Shaping a minibinder against a Haloarculaceae nuclease

The target was a nuclease from Haloarculaceae, or possibly one domain of it.

Target sequence: MVFVALLTVLAGCSGAPEPGSAGPLPTGTANGSVPDGTTHEVTVVSVADGDTVDVRFANGTTDTVRLLGIDTPEVHVEVDPSQYEGFDDTEGVRSCLRAAGEDASGVVADRVDGETVTLAMDPESDGRGGYGRILGYLVHDGTNLNLALVEAGHARVYDSEFTLRSTFDSAEADARATDRGLWACG

Starting binder sequence: PNPNREYTPEQEAELARLMARNIELWAQSFAVRQSDRSEAEKLALLAPLYRQVEATYEKIDAVYNQ

A model of the two together, with the target as the first chain:
């Protein structure tokens, strides 16, 4: 997998960490697969951050969706570097992860804000998590956005039960191995 | 939650109440995001709502682990 032809080879950076550069999310050719299950066509009416959006259903009701299986760095509250295996809890790492979270929020907003997308449910998920948000995948232009964010290094895999877990783990491993996005922070 | 675990009727009622609280907090968060406030004002209003969501989840998690 060669996602980083334009990524700088800054292996062994000695300065304060910064997130790796990532281009726009892939269009049209990324793996858009979701498990068999219920789908809804929804409109994204706001983007709260890189893993949370508000949607409007065809019947006019609104709700909040958390992108299933992923976690983008925090932008509304203090980031916690201990959520990232092997990351030190330093001010530099916290600043880097905050910037990575802002990058993730920006690319999600650029891709889907105001757009109609498919909300796909996962049969191994409860439908809402303990935080009260709908858990699901967003599919836009044939791209599974949840997976694309992991592939790009905008999100870590969140440890939970969902059908695509092994695919997401592999995508994260690749992003880690190439210091993509947030993985350059550690 | 553990799908194989049985909860008492009292635990089920408490989980439902706490979940309804979090759903309401997300609705309030959406209203803030849709307001015509500045980004700084929105951040100031959203942070405590998100902290309340977290506090409510800690209670939900505690019921799961009783």
């Amino acid at each position: 997998m060669v996602f980083v032809a334009l990524l700088t080879v800054l292996a062994g950076c000695s300065g304060a960490p910064e997130p790796g550069s990532a281009g726009p999310l892939p269009t049209g050719t990324a793996n858009g697969s979701v498990p068999d299950g219920t789908t809804h066509e929804v409109t994204v009416v706001s983007v709260a951050d890189g893993d949370t959006v508000d949607v409007r259903f065809a019947n006019g009701t609104t709700d909040t969706v958390r992108l299933l299986g992923i976690d983008t760095p925090e932008v509304h509250v203090e980031v916690d570097p201990s959520q990232y295996e092997g990351f030190d809890d330093t001010e530099g790492v916290r600043s880097c992860l905050r910037a990575a979270g802002e990058d993730a929020s920006g690319v999600v907003a650029d891709r889907v804000d105001g757009e109609t997308v498919t909300l796909a449910m996962d049969p191994e998920s409860d439908g809402r998590g303990g935080y009260g948000r709908i858990l699901g995948y967003l599919v836009h232009d044939g791209t599974n956005l949840n997976l694309a964010l992991v592939e790009a290094g905008h999100a870590r895999v969140y440890d939970s039960e969902f059908t695509l877990r092994s695919t997401f783990d592999s995508a994260e491993a690749d992003a880690r191995a190439t210091d993509r996005g947030l993985w350059a922070c550690g | 939650p553990n799908p194989n675990r049985e909860y008492t009727p009292e635990q089920e009622a408490e989980l439902a109440r706490l979940m309804a609280r979090n759903i309401e907090l997300w609705a309030q968060s959406f209203a803030v995001r849709q307001s015509d406030r500045s980004e700084a004002e929105k951040l100031a209003l959203l942070a405590p709502l998100y902290r309340q969501v977290e506090a409510t989840y800690e209670k939900i998690d505690a019921v799961y682990n009783q």

All structures and binding effects described here were predicted by computation, and none was measured.

The first step combined Phe30→Tyr in the binder's first helix with Glu54→Val in its second, for a large predicted loss. Phe30 had rested against the target's Val45, Asp54 and Thr62, while Glu54 had hydrogen-bonded to target Tyr131. The variant had no reliable placement on the target. Valine cannot make that hydrogen bond, but the added hydroxyl at position 30 may also have mattered.

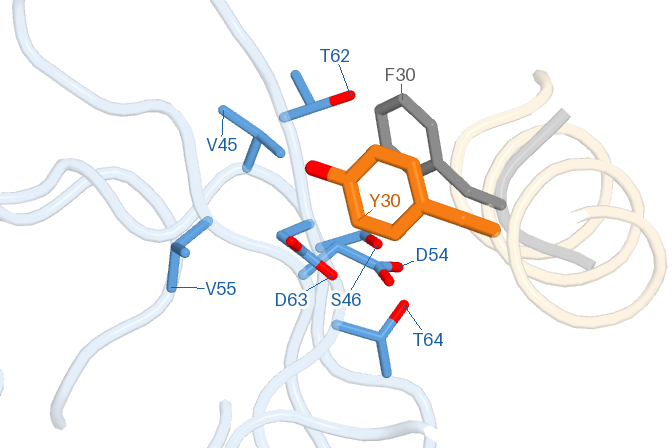
Phe30→Tyr overlaid on the baseline pose, with the old side chain gray, the new one orange, and target residues including Val45, Asp54 and Thr62 blue. In every panel, a dashed line is a polar contact in that particular model; the text counts only contacts that most of the models share.

Step two, Ile23→Tyr in the first helix, was disfavored by the calculation relative to the starting design, which remained the baseline. Both side chains lay against target Arg128 and Gly132. Contacts shifted elsewhere, including loss of the hydrogen bond from binder Glu54 to target Tyr131, so the bulkier ring may have nudged the helices without finding new partners itself.

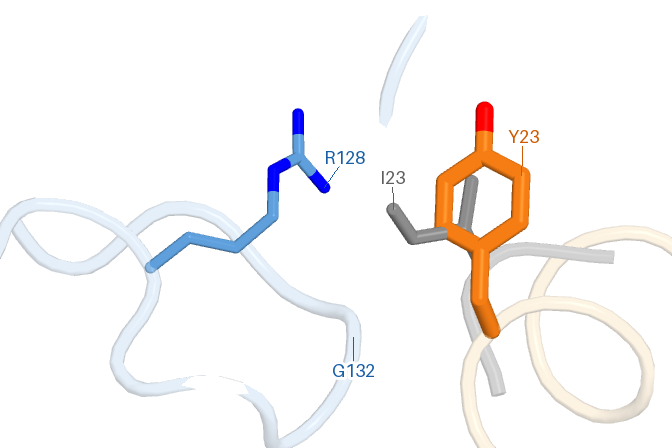
Ile23→Tyr beside target Arg128 and Gly132.

Glu54→His, the third step, was expected to hurt greatly. Glutamate had both touched and hydrogen-bonded to target Tyr131, and with histidine no dependable complex emerged. A shorter, more rigid and mostly neutral side chain was apparently a poor substitute beside that tyrosine.

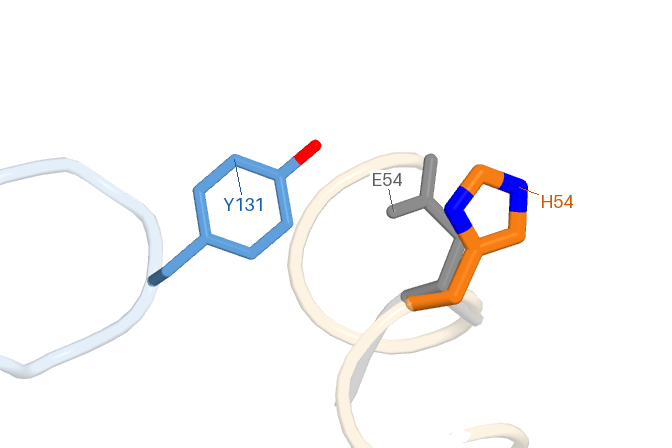
Glu54→His overlaid on the baseline pose near target Tyr131.

In step four, Tyr50→Leu in the second helix left the prediction essentially unchanged and was not kept. Tyrosine had leaned on target His76, whereas leucine only grazed target Val77, and the binder sat differently. The tie therefore did not show that the two side chains did the same job.

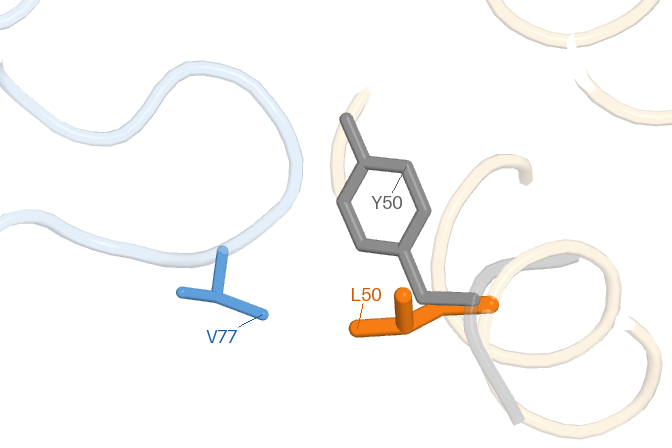
Tyr50→Leu near target Val77, with the old binder overlaid on the new pose.

Step five paired Phe30→Val with Val53→His and was strongly disfavored. It removed the ring covering target Val45, Asp54 and Thr62, and put a polar group where Val53, in the second helix, had met target Tyr131. The binder could not be placed with confidence, and this step alone could not separate the two effects.

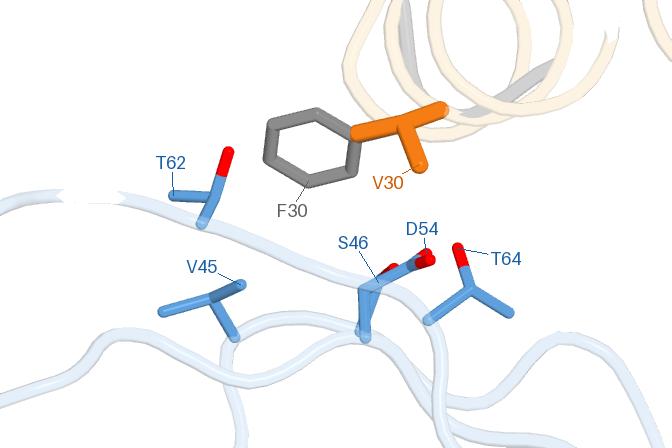
Phe30→Val overlaid on the baseline pose near target Val45, Asp54 and Thr62.

The sixth step, Ala47→Glu in the second helix, brought a predicted loss. Alanine had just brushed target His76, and glutamate found no lasting partner. Contacts around target Tyr131 were rearranged, with its backbone hydrogen bond passing from binder Trp26 to Asn22, but these shifts did not clearly explain the result.

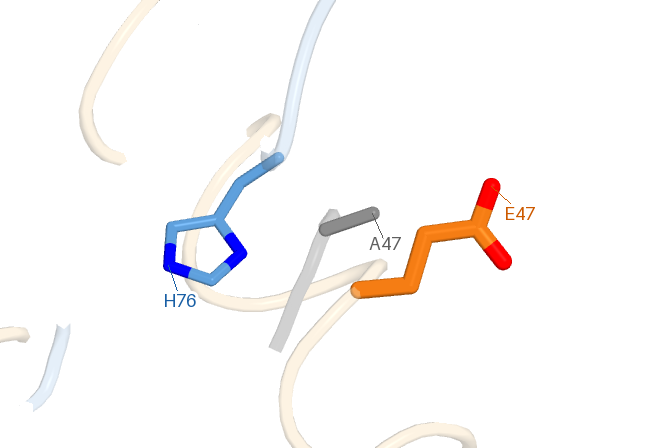
Ala47→Glu beside target His76.

Asn22→Leu and Tyr57→Lys, made together in step seven, were expected to hurt. Leucine preserved the first helix's contact with target Tyr131. In the second helix, lysine also touched Tyr131, but gave up tyrosine's contact with target Gly130 and brought a positive charge near target Arg133. Repulsion was a plausible cause, although neither replacement was tested alone.

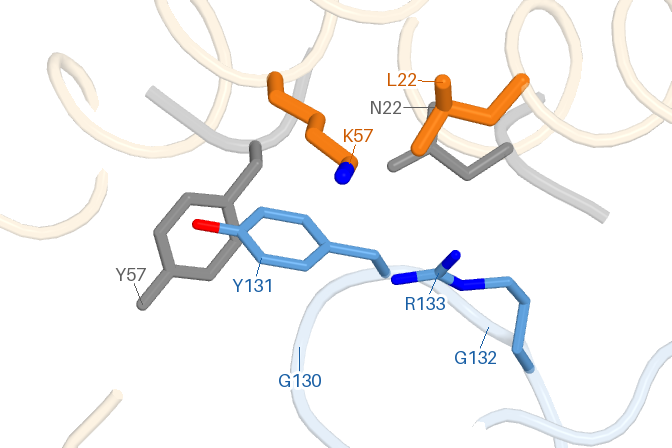
Tyr57→Lys and Asn22→Leu along the target loop from Gly130 to Arg133.

Step eight tried Phe30→Val by itself, with a neutral predicted result that left the baseline in place. Valine held none of phenylalanine's contacts, and the binder adopted another pose. This suggested that the loss in step five had depended on Val53→His, either alone or in combination.

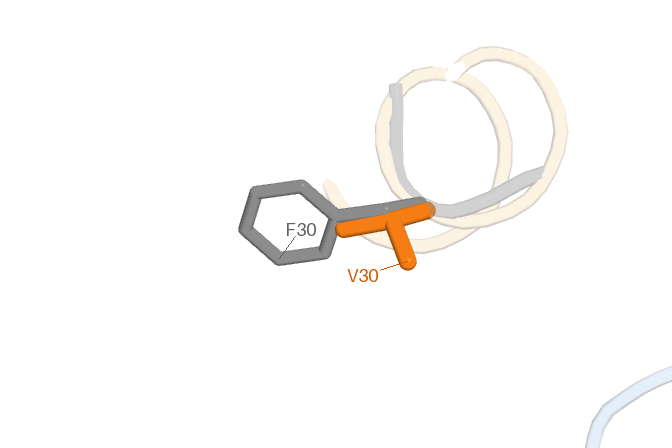
Phe30→Val, with the old binder overlaid on the new pose and no target residue close enough to draw.

For step nine, Gln34→Arg in the first helix, the calculation gave a large loss. Glutamine had only skimmed target Val45 and Ser46, yet the variant had no trustworthy pose. A long, charged side chain may have fitted poorly at this edge, though such light contacts offered little evidence.

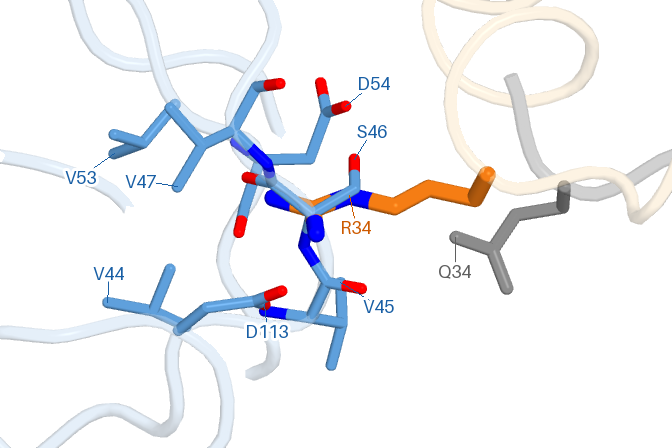
Gln34→Arg overlaid on the baseline pose near target Val45, Ser46 and Asp54.

The tenth step, Met19→Asn in the first helix, was heavily disfavored. Asparagine still touched target Gly130, as methionine had, but binder Val53 and Glu54 both lost hold of target Tyr131, despite new contacts elsewhere. Methionine's long, nonpolar chain may have been better at seating the helices against this glycine-rich loop.

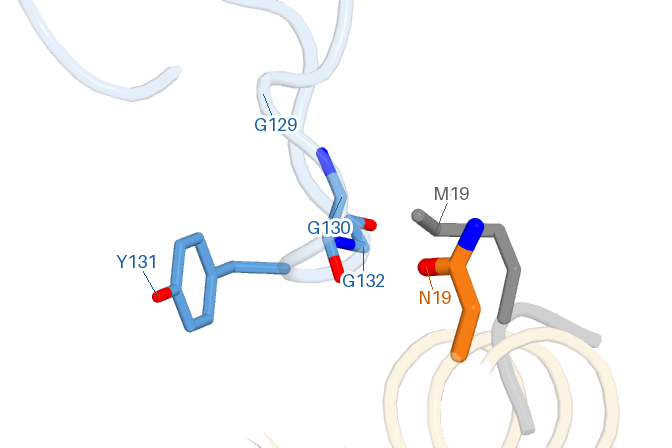
Met19→Asn beside target Gly129, Gly130, Tyr131 and Gly132.

Step eleven joined Ile23→Tyr to Tyr57→Leu and produced a predicted loss. Tyr23 made only glancing contacts, including with target Arg128 and Gly132, where isoleucine had been seated. Leu57 kept target Tyr131 but not Gly130. Since Ile23→Tyr had already been disfavored alone, leucine's contribution was uncertain.

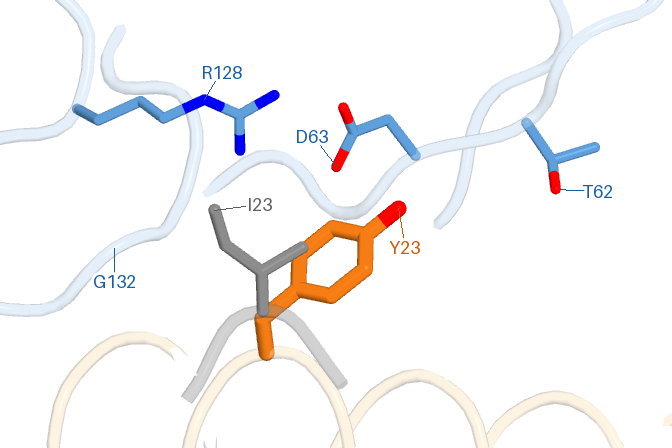
Ile23→Tyr among target Thr62, Asp63, Arg128 and Gly132.

Gln34→Met made no appreciable difference to the prediction in step twelve and was not carried forward. Like glutamine, methionine scarcely reached target Val45 and Ser46. Set beside step nine, this suggested that the position accepted a neutral, flexible chain more readily than arginine's charge or length.

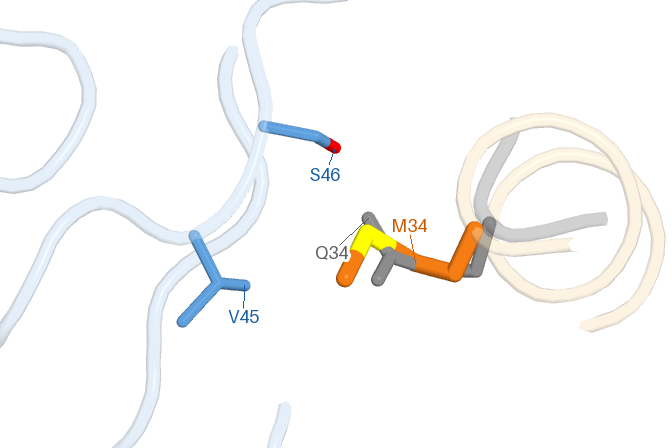
Gln34→Met next to target Val45 and Ser46.

In step thirteen, Tyr50→Glu with Tyr57→Leu was expected to hurt severely. The two rings had lain against target His76 and the Gly130–Tyr131 stretch, respectively, and without them no convincing pose was found. Glutamate might have been unwelcome near target Glu74, but the pairing left the cause open.

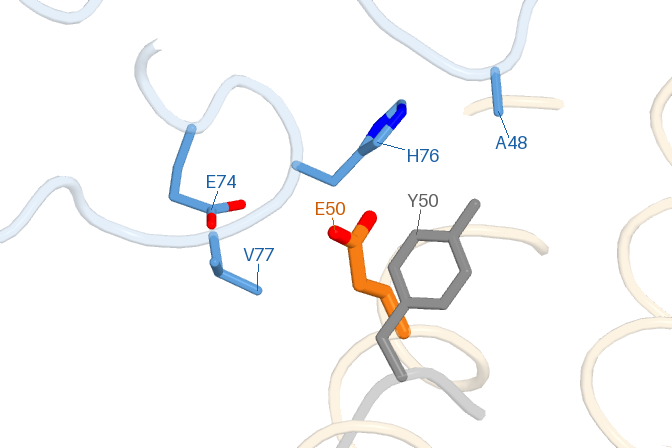
Tyr50→Glu near target Ala48, Glu74, His76 and Val77.

Step fourteen, Ser29→Thr in the first helix, was favored by the calculation and became the baseline. Neither residue made sustained contact with the target. Elsewhere, binder Met19 reached target Gly132, binder Trp26 met target Thr52, and binder Asn22 took over the hydrogen bond to the target's Tyr131 backbone. Similar shifts had accompanied neutral and disfavored steps, so they did not explain the gain. The extra methyl group presumably acted indirectly.

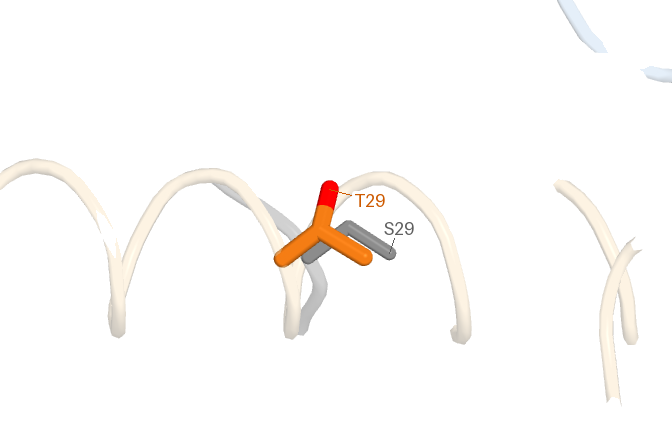
Ser29→Thr, with no target residue close enough to draw.

Step fifteen added Ala27→Gln and Tyr57→Glu, for a predicted gain, and both entered the baseline. Position 27, in the first helix, had no stable target contact before or after. Tyr57 had by then been hydrogen-bonding to target Arg133, and glutamate formed a salt bridge there while still touching target Tyr131. Binder Tyr64 also gained a hydrogen bond to the backbone of target Gly130. Charge pairing would fit both this result and the loss with lysine in step seven, though neither step isolated it.

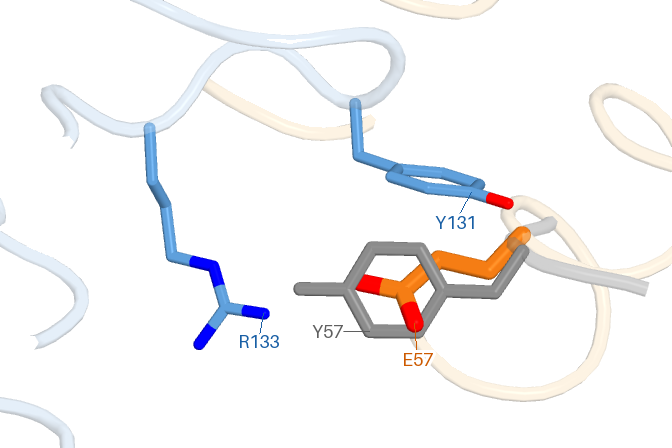
Tyr57→Glu beside target Tyr131 and Arg133.

The sixteenth step, Ile23→Ser with Phe30→His, was strongly disfavored against this new baseline. Serine hardly reached target Gly132, which isoleucine had covered. Histidine hydrogen-bonded to target Asp54 and Thr62 but lost phenylalanine's contacts with target Val45 and Ser46. The new polar bonds apparently did not make up for reduced packing across the two sites.

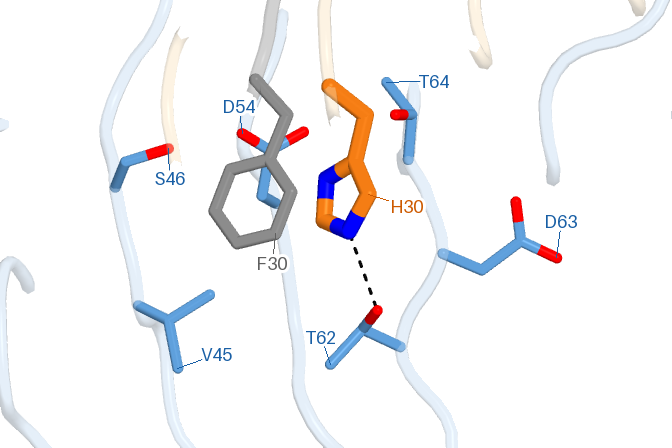
Phe30→His among target residues including Val45, Ser46, Asp54 and Thr62.

Ile60→Arg, in the second helix, gave a large predicted loss in step seventeen. Isoleucine had sat against target Tyr131. In an altered pose, arginine instead formed a salt bridge with target Asp63 and a hydrogen bond with target Thr64. Those bonds were probably a poor trade for the earlier arrangement, with its nonpolar cover for the tyrosine ring.

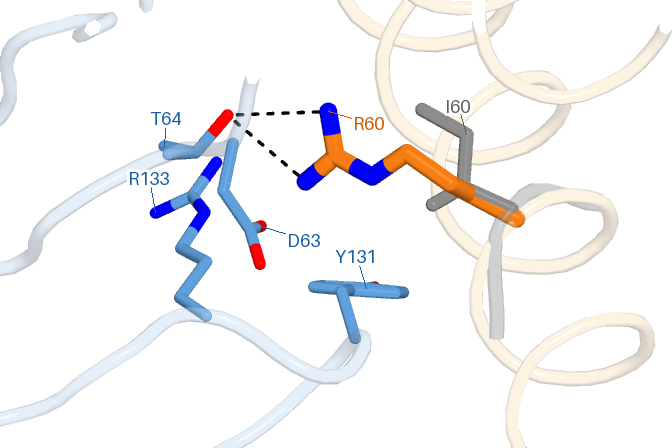
Ile60→Arg near target Asp63, Thr64, Tyr131 and Arg133, with the old binder overlaid on the new pose.

Step eighteen combined Arg33→Trp with Glu57→Val and was expected to hurt greatly. Arg33, in the first helix, had touched target Ala48, hydrogen-bonded to target Ser46 and paired with target Asp54, while Glu57 had paired with target Arg133. Neither new side chain could form a salt bridge, which may explain why no reliable pose remained, but their separate costs were unknown.

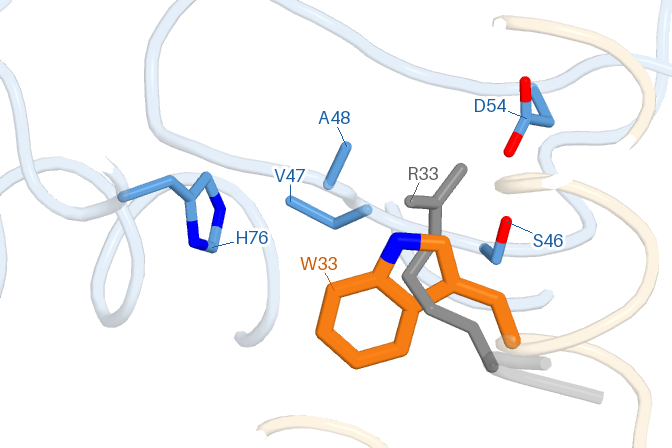
Arg33→Trp near target Ser46, Ala48, Asp54 and His76.

The best design was the one from step fifteen, carrying Ala27→Gln, Ser29→Thr and Tyr57→Glu. It showed a large predicted gain over the start, and its interface was modelled with confidence.

Final binder sequence: PNPNREYTPEQEAELARLMARNIELWQQTFAVRQSDRSEAEKLALLAPLYRQVEATEEKIDAVYNQ

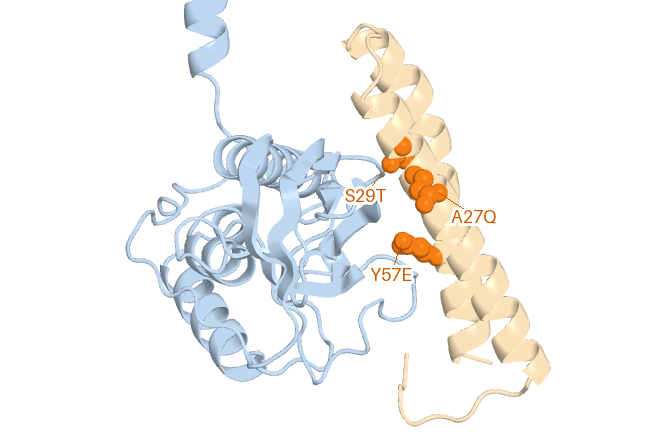
The final complex, with the target pale blue, the binder pale orange, and the side chains from Ala27→Gln, Ser29→Thr and Tyr57→Glu as orange spheres.

Overall, the predictions favored a binder that enclosed the target's Gly130–Arg133 loop, especially Tyr131. Nonpolar binder residues Met19, Ile23 and Ile60 packed against this loop, Asn22 and Tyr64 hydrogen-bonded to its backbone, and Asp61 hydrogen-bonded to its tyrosine. Aromatic rings covered the neighboring strands, with binder Trp26 on target Thr52 and Thr64, and binder Phe30 on target Val45, Ser46, Asp54 and Thr62. Binder Tyr50 and Glu54 met a second target loop at His76 and Val77. Smaller nonpolar residues at binder position 30 or 50 broke even, but in different poses.

The favored design also matched two target charges, with binder Arg33 facing Asp54 and binder Glu57 facing Arg133. Threonine was preferred to serine at position 29 despite making no steady contact. The calculation argued against arginine at binder positions 34 and 60, asparagine at 19, tyrosine at 23, glutamate at 47 and histidine at 54. On the weaker evidence of paired replacements, it also argued against histidine at 53, a positive charge at 57 and removing both salt bridges. New polar bonds were not favored when they came at the expense of existing packing.